# Tuning a minibinder against a winged helix protein

The target is a winged helix DNA-binding protein from Acidobacteriota, possibly a single domain of it. Every structure and binding effect here is computed, not measured.

Target sequence: MPKKTLDPLPSAAFQILLALVDGDSHGYAIMRHVAEQTAGRMRLGPGTLYSSIQSLLEAGLIEEMERESEERRRFYRLTSAGRRCVRDEIERLEELVRVARSKKRLLEGEYV

Starting 74-residue minibinder: MKLDEIKKEARKEFKKLFKGSKDGKFYEDILIDFLEALEEEDVDEIEEDLLYFTDELDKKFRKFLISVLKKAKQ

In silico complex, binder last:
């Protein structure tokens, strides 16, 4: 089975990766973290959250951590590929914002 | 009922209801994560999360999770 690619990177997947930059985490905590970091604009439901985690695992962008004997939850962390993916996406978004800002004066000048 | 007992019963009932299910591992991961969240988070907030996303999970499994949360509130 070849590795799955996430190109283009879905918004939910990017937010999950970004949440894991702050530290290794488990599914429900990631869900809450994404809501906080997007100021409530993105609330990942349980189905979307866990299927996105599975896709990220299959793409090799995150990996499951070894469990300690008493921990029942699955914890995840970024791989090297996941970290590069976040950096690349940030660069893409920065360019997108730069282009959008170059057009902002046209949008504001047309408001009455 | 103590939270540890609720969690233990929920795991037993889950295996009973979803034994042999194609998506059983997927659902079990969600269950375990939510059961442990009951010890760390406000139960009302967890319930609101589940109710907000009514169409995302299998109907049978979602109802099961909600029933577990209701027991934890009592």
């Amino acid at each position: 089975m070849p590795k799955k690619t996430l190109d283009p990177l879905p918004s939910a997947a990017f937010q999950i990766l970004l949440a894991l930059v702050d530290g290794d985490s488990h599914g429900y905590a990631i869900m809450r973290h994404v809501a906080e970091q997007t100021a409530g604009r993105m609330r990942l439901g349980p189905g979307t959250l866990y299927s996105s985690i599975q896709s990220l695992l299959e793409a090799g962008l995150i990996e499951e951590m070894e469990r300690e004997s008493e921990e029942r939850r699955r914890f995840y962390r970024l791989t090297s590929a996941g970290r590069r993916c976040v950096r690349d996406e940030i660069e893409r978004l920065e360019e997108l914002v730069r282009v959008a800002r170059s057009k902002k004066r046209l949008l504001e000048g047309e408001y009455v | 009922m103590k939270l540890d007992e609720i969690k233990k019963e929920a795991r037993k009932e889950f295996k009973k209801l979803f034994k042999g299910s194609k998506d059983g591992k997927f659902y079990e991961d969600i269950l375990i994560d939510f059961l442990e969240a009951l010890e760390e988070e406000d139960v009302d907030e967890i319930e609101e999360d589940l109710l907000y996303f009514t169409d995302e999970l299998d109907k049978k499994f979602r109802k099961f999770l909600i029933s577990v949360l209701k027991k934890a509130k009592q």

The binder's second helix lies across target Tyr28 and Tyr50 and reaches a loop carrying target Arg72, Arg73 and Arg74. Its third helix approaches target Arg32 and Arg43, while the following loop and fourth helix cover target Gly45 and Pro46.

Each mutant carries substitutions in the binder and is compared with the incumbent, the best design so far.

## Glu45Arg/Tyr52Trp

In helix 3, Glu45 forms a salt bridge with target Arg32, and Tyr52 rests against target Arg43. What affinity change is expected from Glu45Arg/Tyr52Trp?

Result: A large decrease. The mutant cannot be placed on the target with confidence, so its contacts are unknown. Arg45 might repel target Arg32, but the two effects cannot be separated.

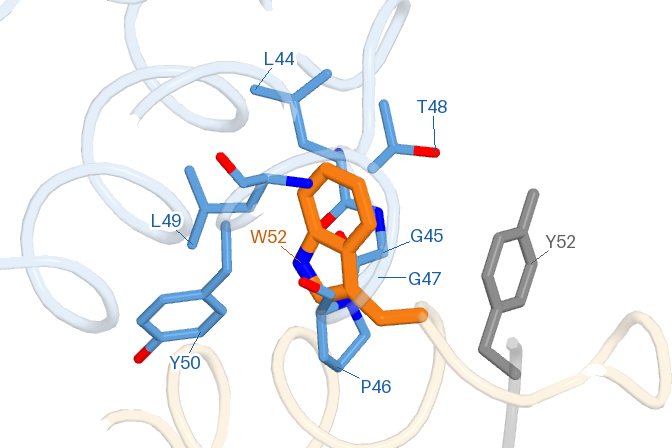
Tyr52Trp, laid onto the earlier pose, near target Leu44 through Tyr50, with the old side chain gray, the new one orange and target residues blue. These views use one predicted model apiece and draw its polar contacts as dashes; the text goes by what most predictions agree on, which may be fewer bonds.

## Phe34Ile

Phe34, in helix 2, has no lasting contact with the target. Does Phe34Ile weaken binding?

Result: No, predicted binding is much stronger, and this mutant becomes the incumbent. Ile34 packs against target Tyr28. Elsewhere, Asp29 pairs with target Arg67, Tyr52 hydrogen-bonds to target Arg43 and Phe61 meets target Pro46, though Glu45 loses its salt bridge. The compact, branched side chain probably lets the whole binder settle more snugly.

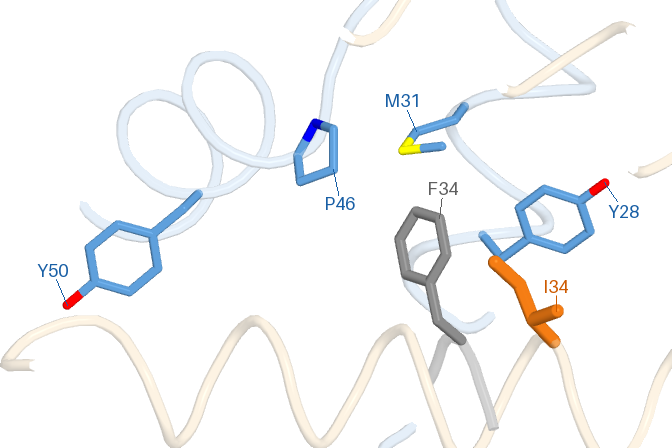
Phe34Ile with target Tyr28, Met31, Pro46 and Tyr50.

## Asp29Glu/Glu36Phe

On helix 2, Asp29 forms salt bridges with target Arg67 and Arg74, while Glu36 lies against target Arg73. Is Asp29Glu/Glu36Phe worth making?

Result: Probably not, as binding is predicted to fall. Glu29 keeps target Arg74 and reaches target Tyr50 and Tyr76, but drops Arg67. Phe36 covers target Arg72 and Arg73. Binder Phe26 and Ile30 lose packing, which suggests the helix has shifted.

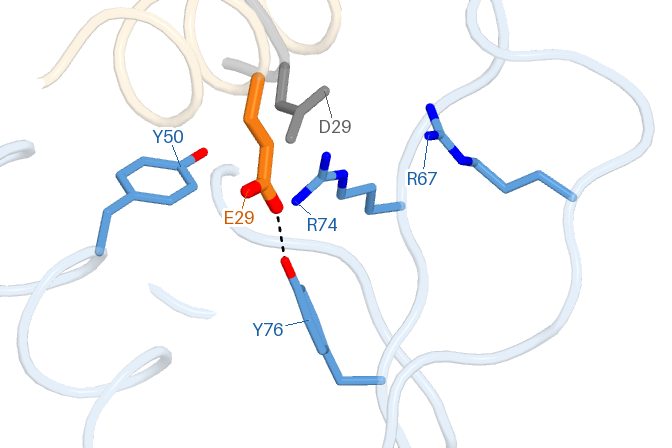
Asp29Glu with target Tyr50, Arg67, Arg74 and Tyr76.

## Asp29Glu

Suppose Asp29Glu is introduced alone, lengthening the acid that pairs with target Arg67 and Arg74. What happens to binding?

Result: It likely weakens a great deal. Glu29 touches target Arg74 and hydrogen-bonds to target Tyr76, but neither salt bridge survives. The charge is unchanged, so the extra methylene probably misplaces the carboxylate. The previous mutant's milder loss hints that Phe36 was compensating.

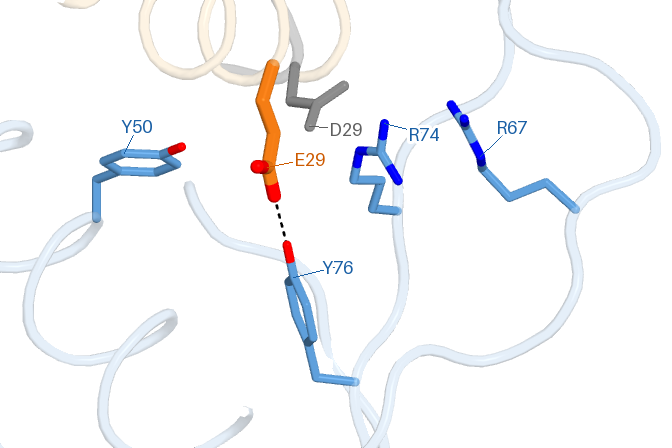
Asp29Glu with target Tyr50, Arg67, Arg74 and Tyr76.

## Tyr52Ile

Tyr52, in helix 3, both packs against and hydrogen-bonds to target Arg43. How is affinity expected to respond to Tyr52Ile?

Result: With a large decrease. Ile52 only grazes that arginine, and Asp29 loses target Arg67. Tyrosine offers a flat ring and a hydroxyl, and isoleucine's lack of both plausibly explains the drop.

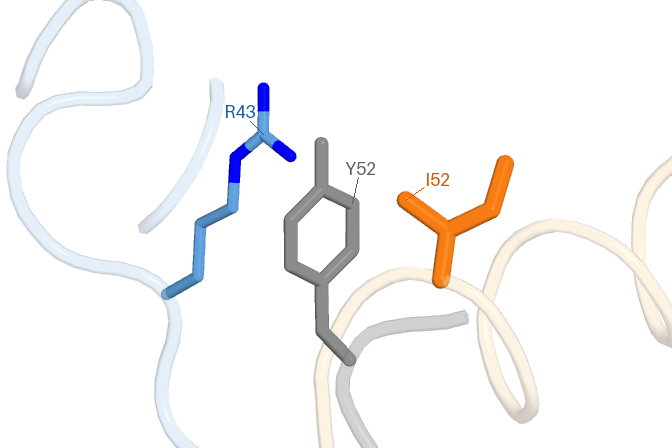
Tyr52Ile with target Arg43.

## Ile30Met/Glu36Phe

Along helix 2, Ile30 touches target Gly27 and Glu36 touches target Arg73. Does Ile30Met/Glu36Phe make a weaker binder?

Result: No, a stronger one in the prediction, and both substitutions carry forward. Met30 reaches target Tyr28, Pro46 and Tyr50, while Phe36 lies against target Arg72 and Arg73. Flexible methionine may fill the space between the rings, and phenylalanine suits arginine's flat face, though neither earns sole credit. The gain comes even though Asp29 loses target Arg67.

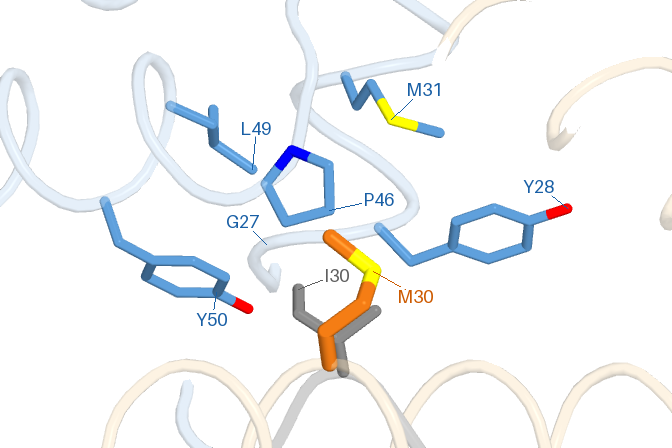
Ile30Met with target Gly27, Tyr28, Met31, Pro46 and Tyr50.

## Arg11Phe/Tyr27Leu

Arg11, in helix 1, sits near the like-charged target Arg72. Tyr27, in helix 2, packs against target Pro46. Would Arg11Phe/Tyr27Leu pay off?

Result: Not for binding, which is predicted to stay about level, so the incumbent stands. Phe11 packs against target Arg72, but Leu27 hardly reaches target Pro46, and Met30 loses that proline too. Relief of repulsion may offset the lost packing, or neither may matter much.

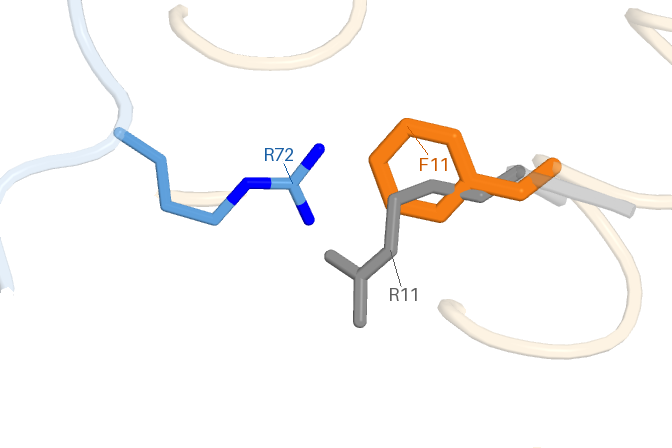
Arg11Phe with target Arg72.

## Ile32Tyr/Asp33Ser

In helix 2, Ile32 packs against target Arg72 and Arg73. Asp33 hydrogen-bonds to target His26 and to the backbone of target Gly27 and Tyr28. If Ile32Tyr/Asp33Ser goes in, what follows?

Result: Binding probably weakens sharply. Tyr32 holds only target Arg72. Ser33 keeps the bond to target His26 but loses the backbone bonds. A carboxylate suits the exposed amides at the start of a target helix, and a short hydroxyl is likely a poor stand-in, although Tyr32 may share the blame.

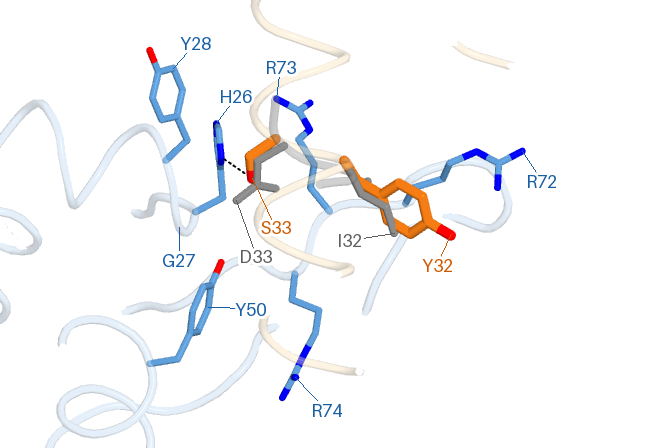
Ile32Tyr and Asp33Ser with target His26, Gly27, Tyr28, Arg72 and Arg73.

## Asp33Gly/Phe53Tyr

Asp33 bonds to target His26 and the neighboring backbone, while Phe53, in the loop after helix 3, covers target Met31 and Pro46. What is the expected effect of Asp33Gly/Phe53Tyr on affinity?

Result: A steep decrease. Gly33 makes only glancing contact, Tyr53 keeps target Met31 but loses Pro46, and Asp29 loses its salt bridge to target Arg74. Glycine has no side chain to bond with and tends to destabilize helices, while tyrosine's hydroxyl may fit the nonpolar patch poorly.

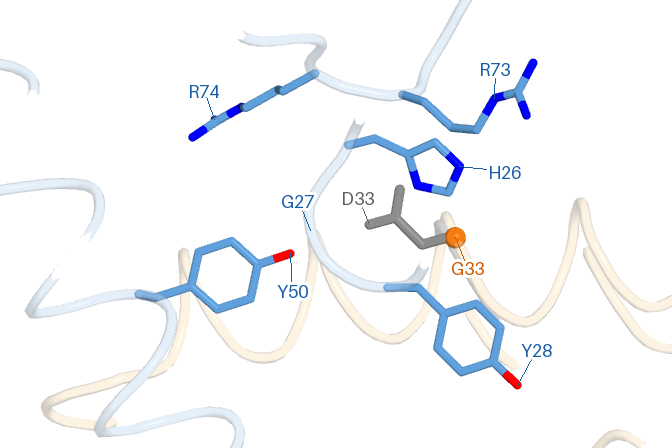
Asp33Gly with target His26, Gly27, Tyr28 and Arg73.

## Phe26Gln/Leu57Val

Phe26, in helix 2, leans on target Tyr50, and Leu57, in helix 4, just brushes target Gly47. Does Phe26Gln/Leu57Val cost binding strength?

Result: No, modelled binding improves, giving a new incumbent. Gln26 and Val57 touch the same partners as before, so their own contacts do not explain it. Smaller side chains may let the binder reseat: Asp29 regains target Arg67, Met30 adds packing with target Met31 and a backbone hydrogen bond to target Tyr50, and Arg11 no longer crowds target Arg72.

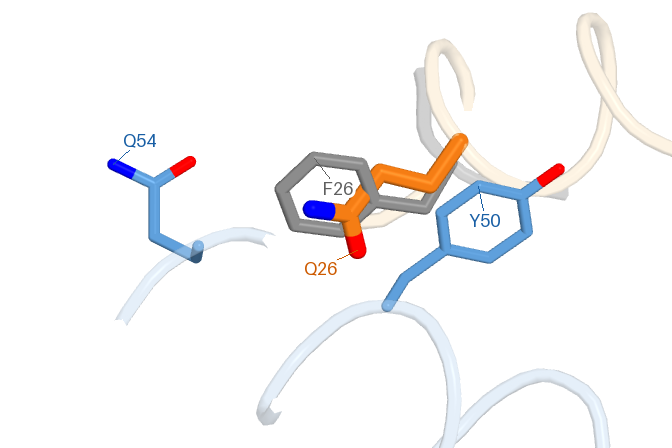
Phe26Gln with target Tyr50 and Gln54.

## Asp33Glu/Asp49Glu

Asp33 grips target His26, Gly27 and Tyr28. In helix 3, Asp49 hydrogen-bonds to target Tyr28 and pairs with target Arg32. Is Asp33Glu/Asp49Glu a worthwhile step?

Result: Probably not, since weaker binding is predicted. Glu33 keeps its hydrogen bonds, and Glu49 keeps the salt bridge but loses the bond to target Tyr28. Asp29 loses target Arg67, and Met30 its backbone bond. The longer acids may nudge the binder out of position.

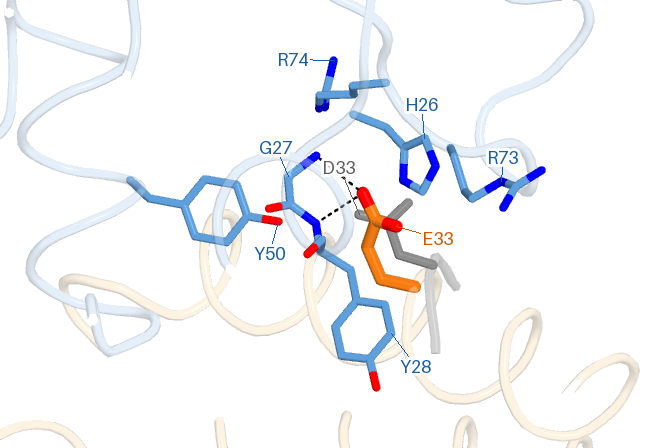
Asp33Glu with target His26, Gly27, Tyr28 and Arg73.

## Ile34Met/Asp49Glu

Ile34 and Asp49 both contact target Tyr28, and Asp49 also pairs with target Arg32. Suppose we make Ile34Met/Asp49Glu. How does binding fare?

Result: It is likely to be much weaker. Met34 finds no stable contact, and Glu49 merely rests against target Arg32. Both have let go of target Tyr28, which probably accounts for much of the loss.

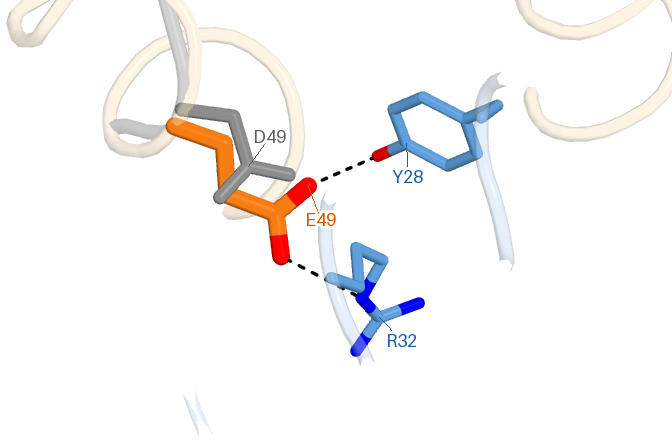
Asp49Glu with target Tyr28 and Arg32.

## Asp33Glu/Asp55Glu

Asp33 bonds to target His26 and the adjacent backbone, and Asp55, in the loop before helix 4, hydrogen-bonds to target Thr48. What change in affinity should we expect from Asp33Glu/Asp55Glu?

Result: A large decrease. Glu33 again keeps its hydrogen bonds, but Glu55 comes away from the target, and Met30 loses both target Tyr28 and its backbone bond to target Tyr50. Aspartate's shorter reach may suit both sites, though neither substitution is tested alone.

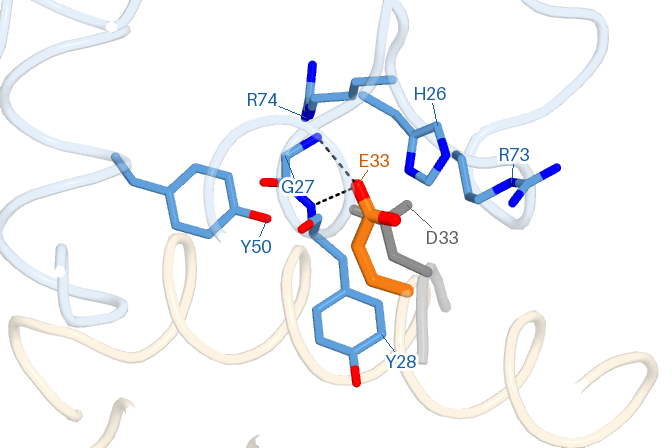
Asp33Glu with target His26, Gly27, Tyr28 and Arg73.

## Phe53Val

The loop residue Phe53 packs against target Met31 and Pro46. Does Phe53Val weaken the interaction?

Result: Yes, by a wide predicted margin. Val53 touches target Leu44 and Gly45 instead, while binder Tyr27 loses target Pro46 and Met30 loses target Met31. Valine seems too small to span the patch, loosening its neighbors' packing too.

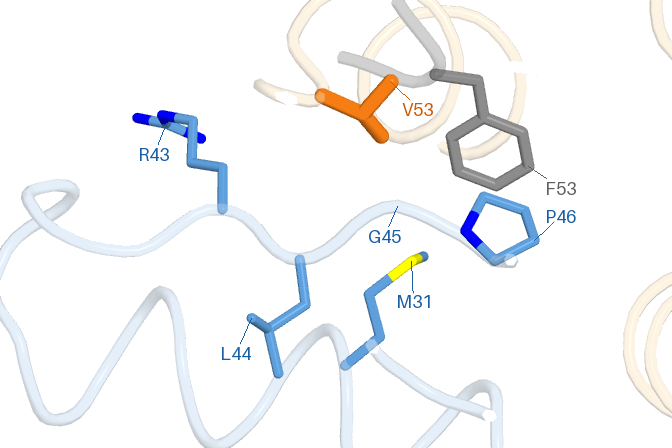
Phe53Val with target Met31, Leu44, Gly45 and Pro46.

## Ala37Asp/Tyr52Trp

Ala37, in helix 2, sits against target Tyr28, and Tyr52 against target Arg43. Is Ala37Asp/Tyr52Trp worth trying?

Result: Probably not, because a large fall in binding is predicted. Both positions keep their partners, and Asp37 even adds a salt bridge to target Arg32, although Asp29 loses target Arg67. The contacts leave the size of the loss unexplained. Burying a charge against target Tyr28 may be costly, or tryptophan may be too bulky.

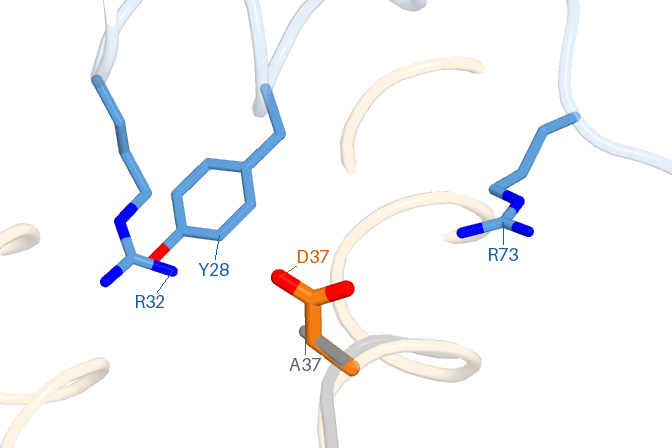
Ala37Asp with target Tyr28, Arg32 and Arg73.

## Ile32Thr/Asp55Tyr

Ile32 packs against target Glu71 and Arg73, and Asp55 hydrogen-bonds to target Thr48. What would Ile32Thr/Asp55Tyr do to binding?

Result: It would probably weaken it greatly. Thr32 retains only target Arg73, and Tyr55 trades target Thr48 for Arg43. Asp29 and Met30 lose contacts too. The new hydrogen bond to target Arg43 apparently cannot make up for what is lost.

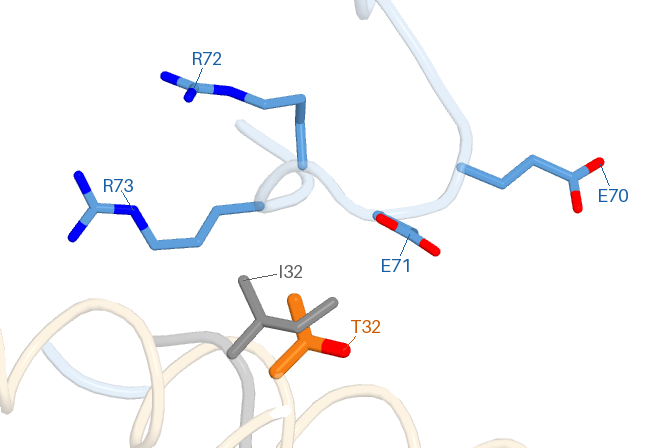
Ile32Thr with target Glu70, Glu71, Arg72 and Arg73.

## The best design

The best design carries Phe26Gln/Ile30Met/Phe34Ile/Glu36Phe/Leu57Val. Its interface is modelled with confidence, and it is predicted to bind far better than the start.

Final sequence: MKLDEIKKEARKEFKKLFKGSKDGKQYEDMLIDILFALEEEDVDEIEEDLLYFTDEVDKKFRKFLISVLKKAKQ

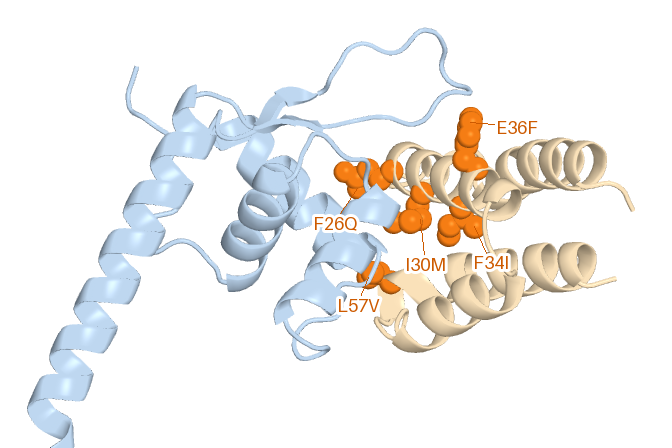
The final complex, with the target pale blue, the binder pale orange and side chains that differ from the start as orange spheres.

## What this target wants

The predictions favor close packing around target Tyr28 from binder Ile34, Met30 and a small Ala37, with Ile34 the only gain shown by a single substitution. They also favor phenylalanine at binder position 53 over target Met31 and Pro46, and tyrosine at 52 against target Arg43. Binder Ile32 and Phe36 appear to suit the loop around target Arg73. Gln26 and Val57 help as a pair, for unclear reasons.

For polar contacts, the predictions favor short acids on the binder: Asp29 for target Arg67 and Arg74, Asp33 for target His26 and the adjacent backbone, Asp49 for target Tyr28 and Arg32, and Asp55 for target Thr48. Every mutant replacing one of these fares worse, though only position 29 is tested alone.

The things to avoid, by these predictions, are lengthening those aspartates, swapping the rings at binder positions 52 and 53 for small aliphatic side chains and, more tentatively, placing a charge at 37 or a positive residue opposite target Arg32.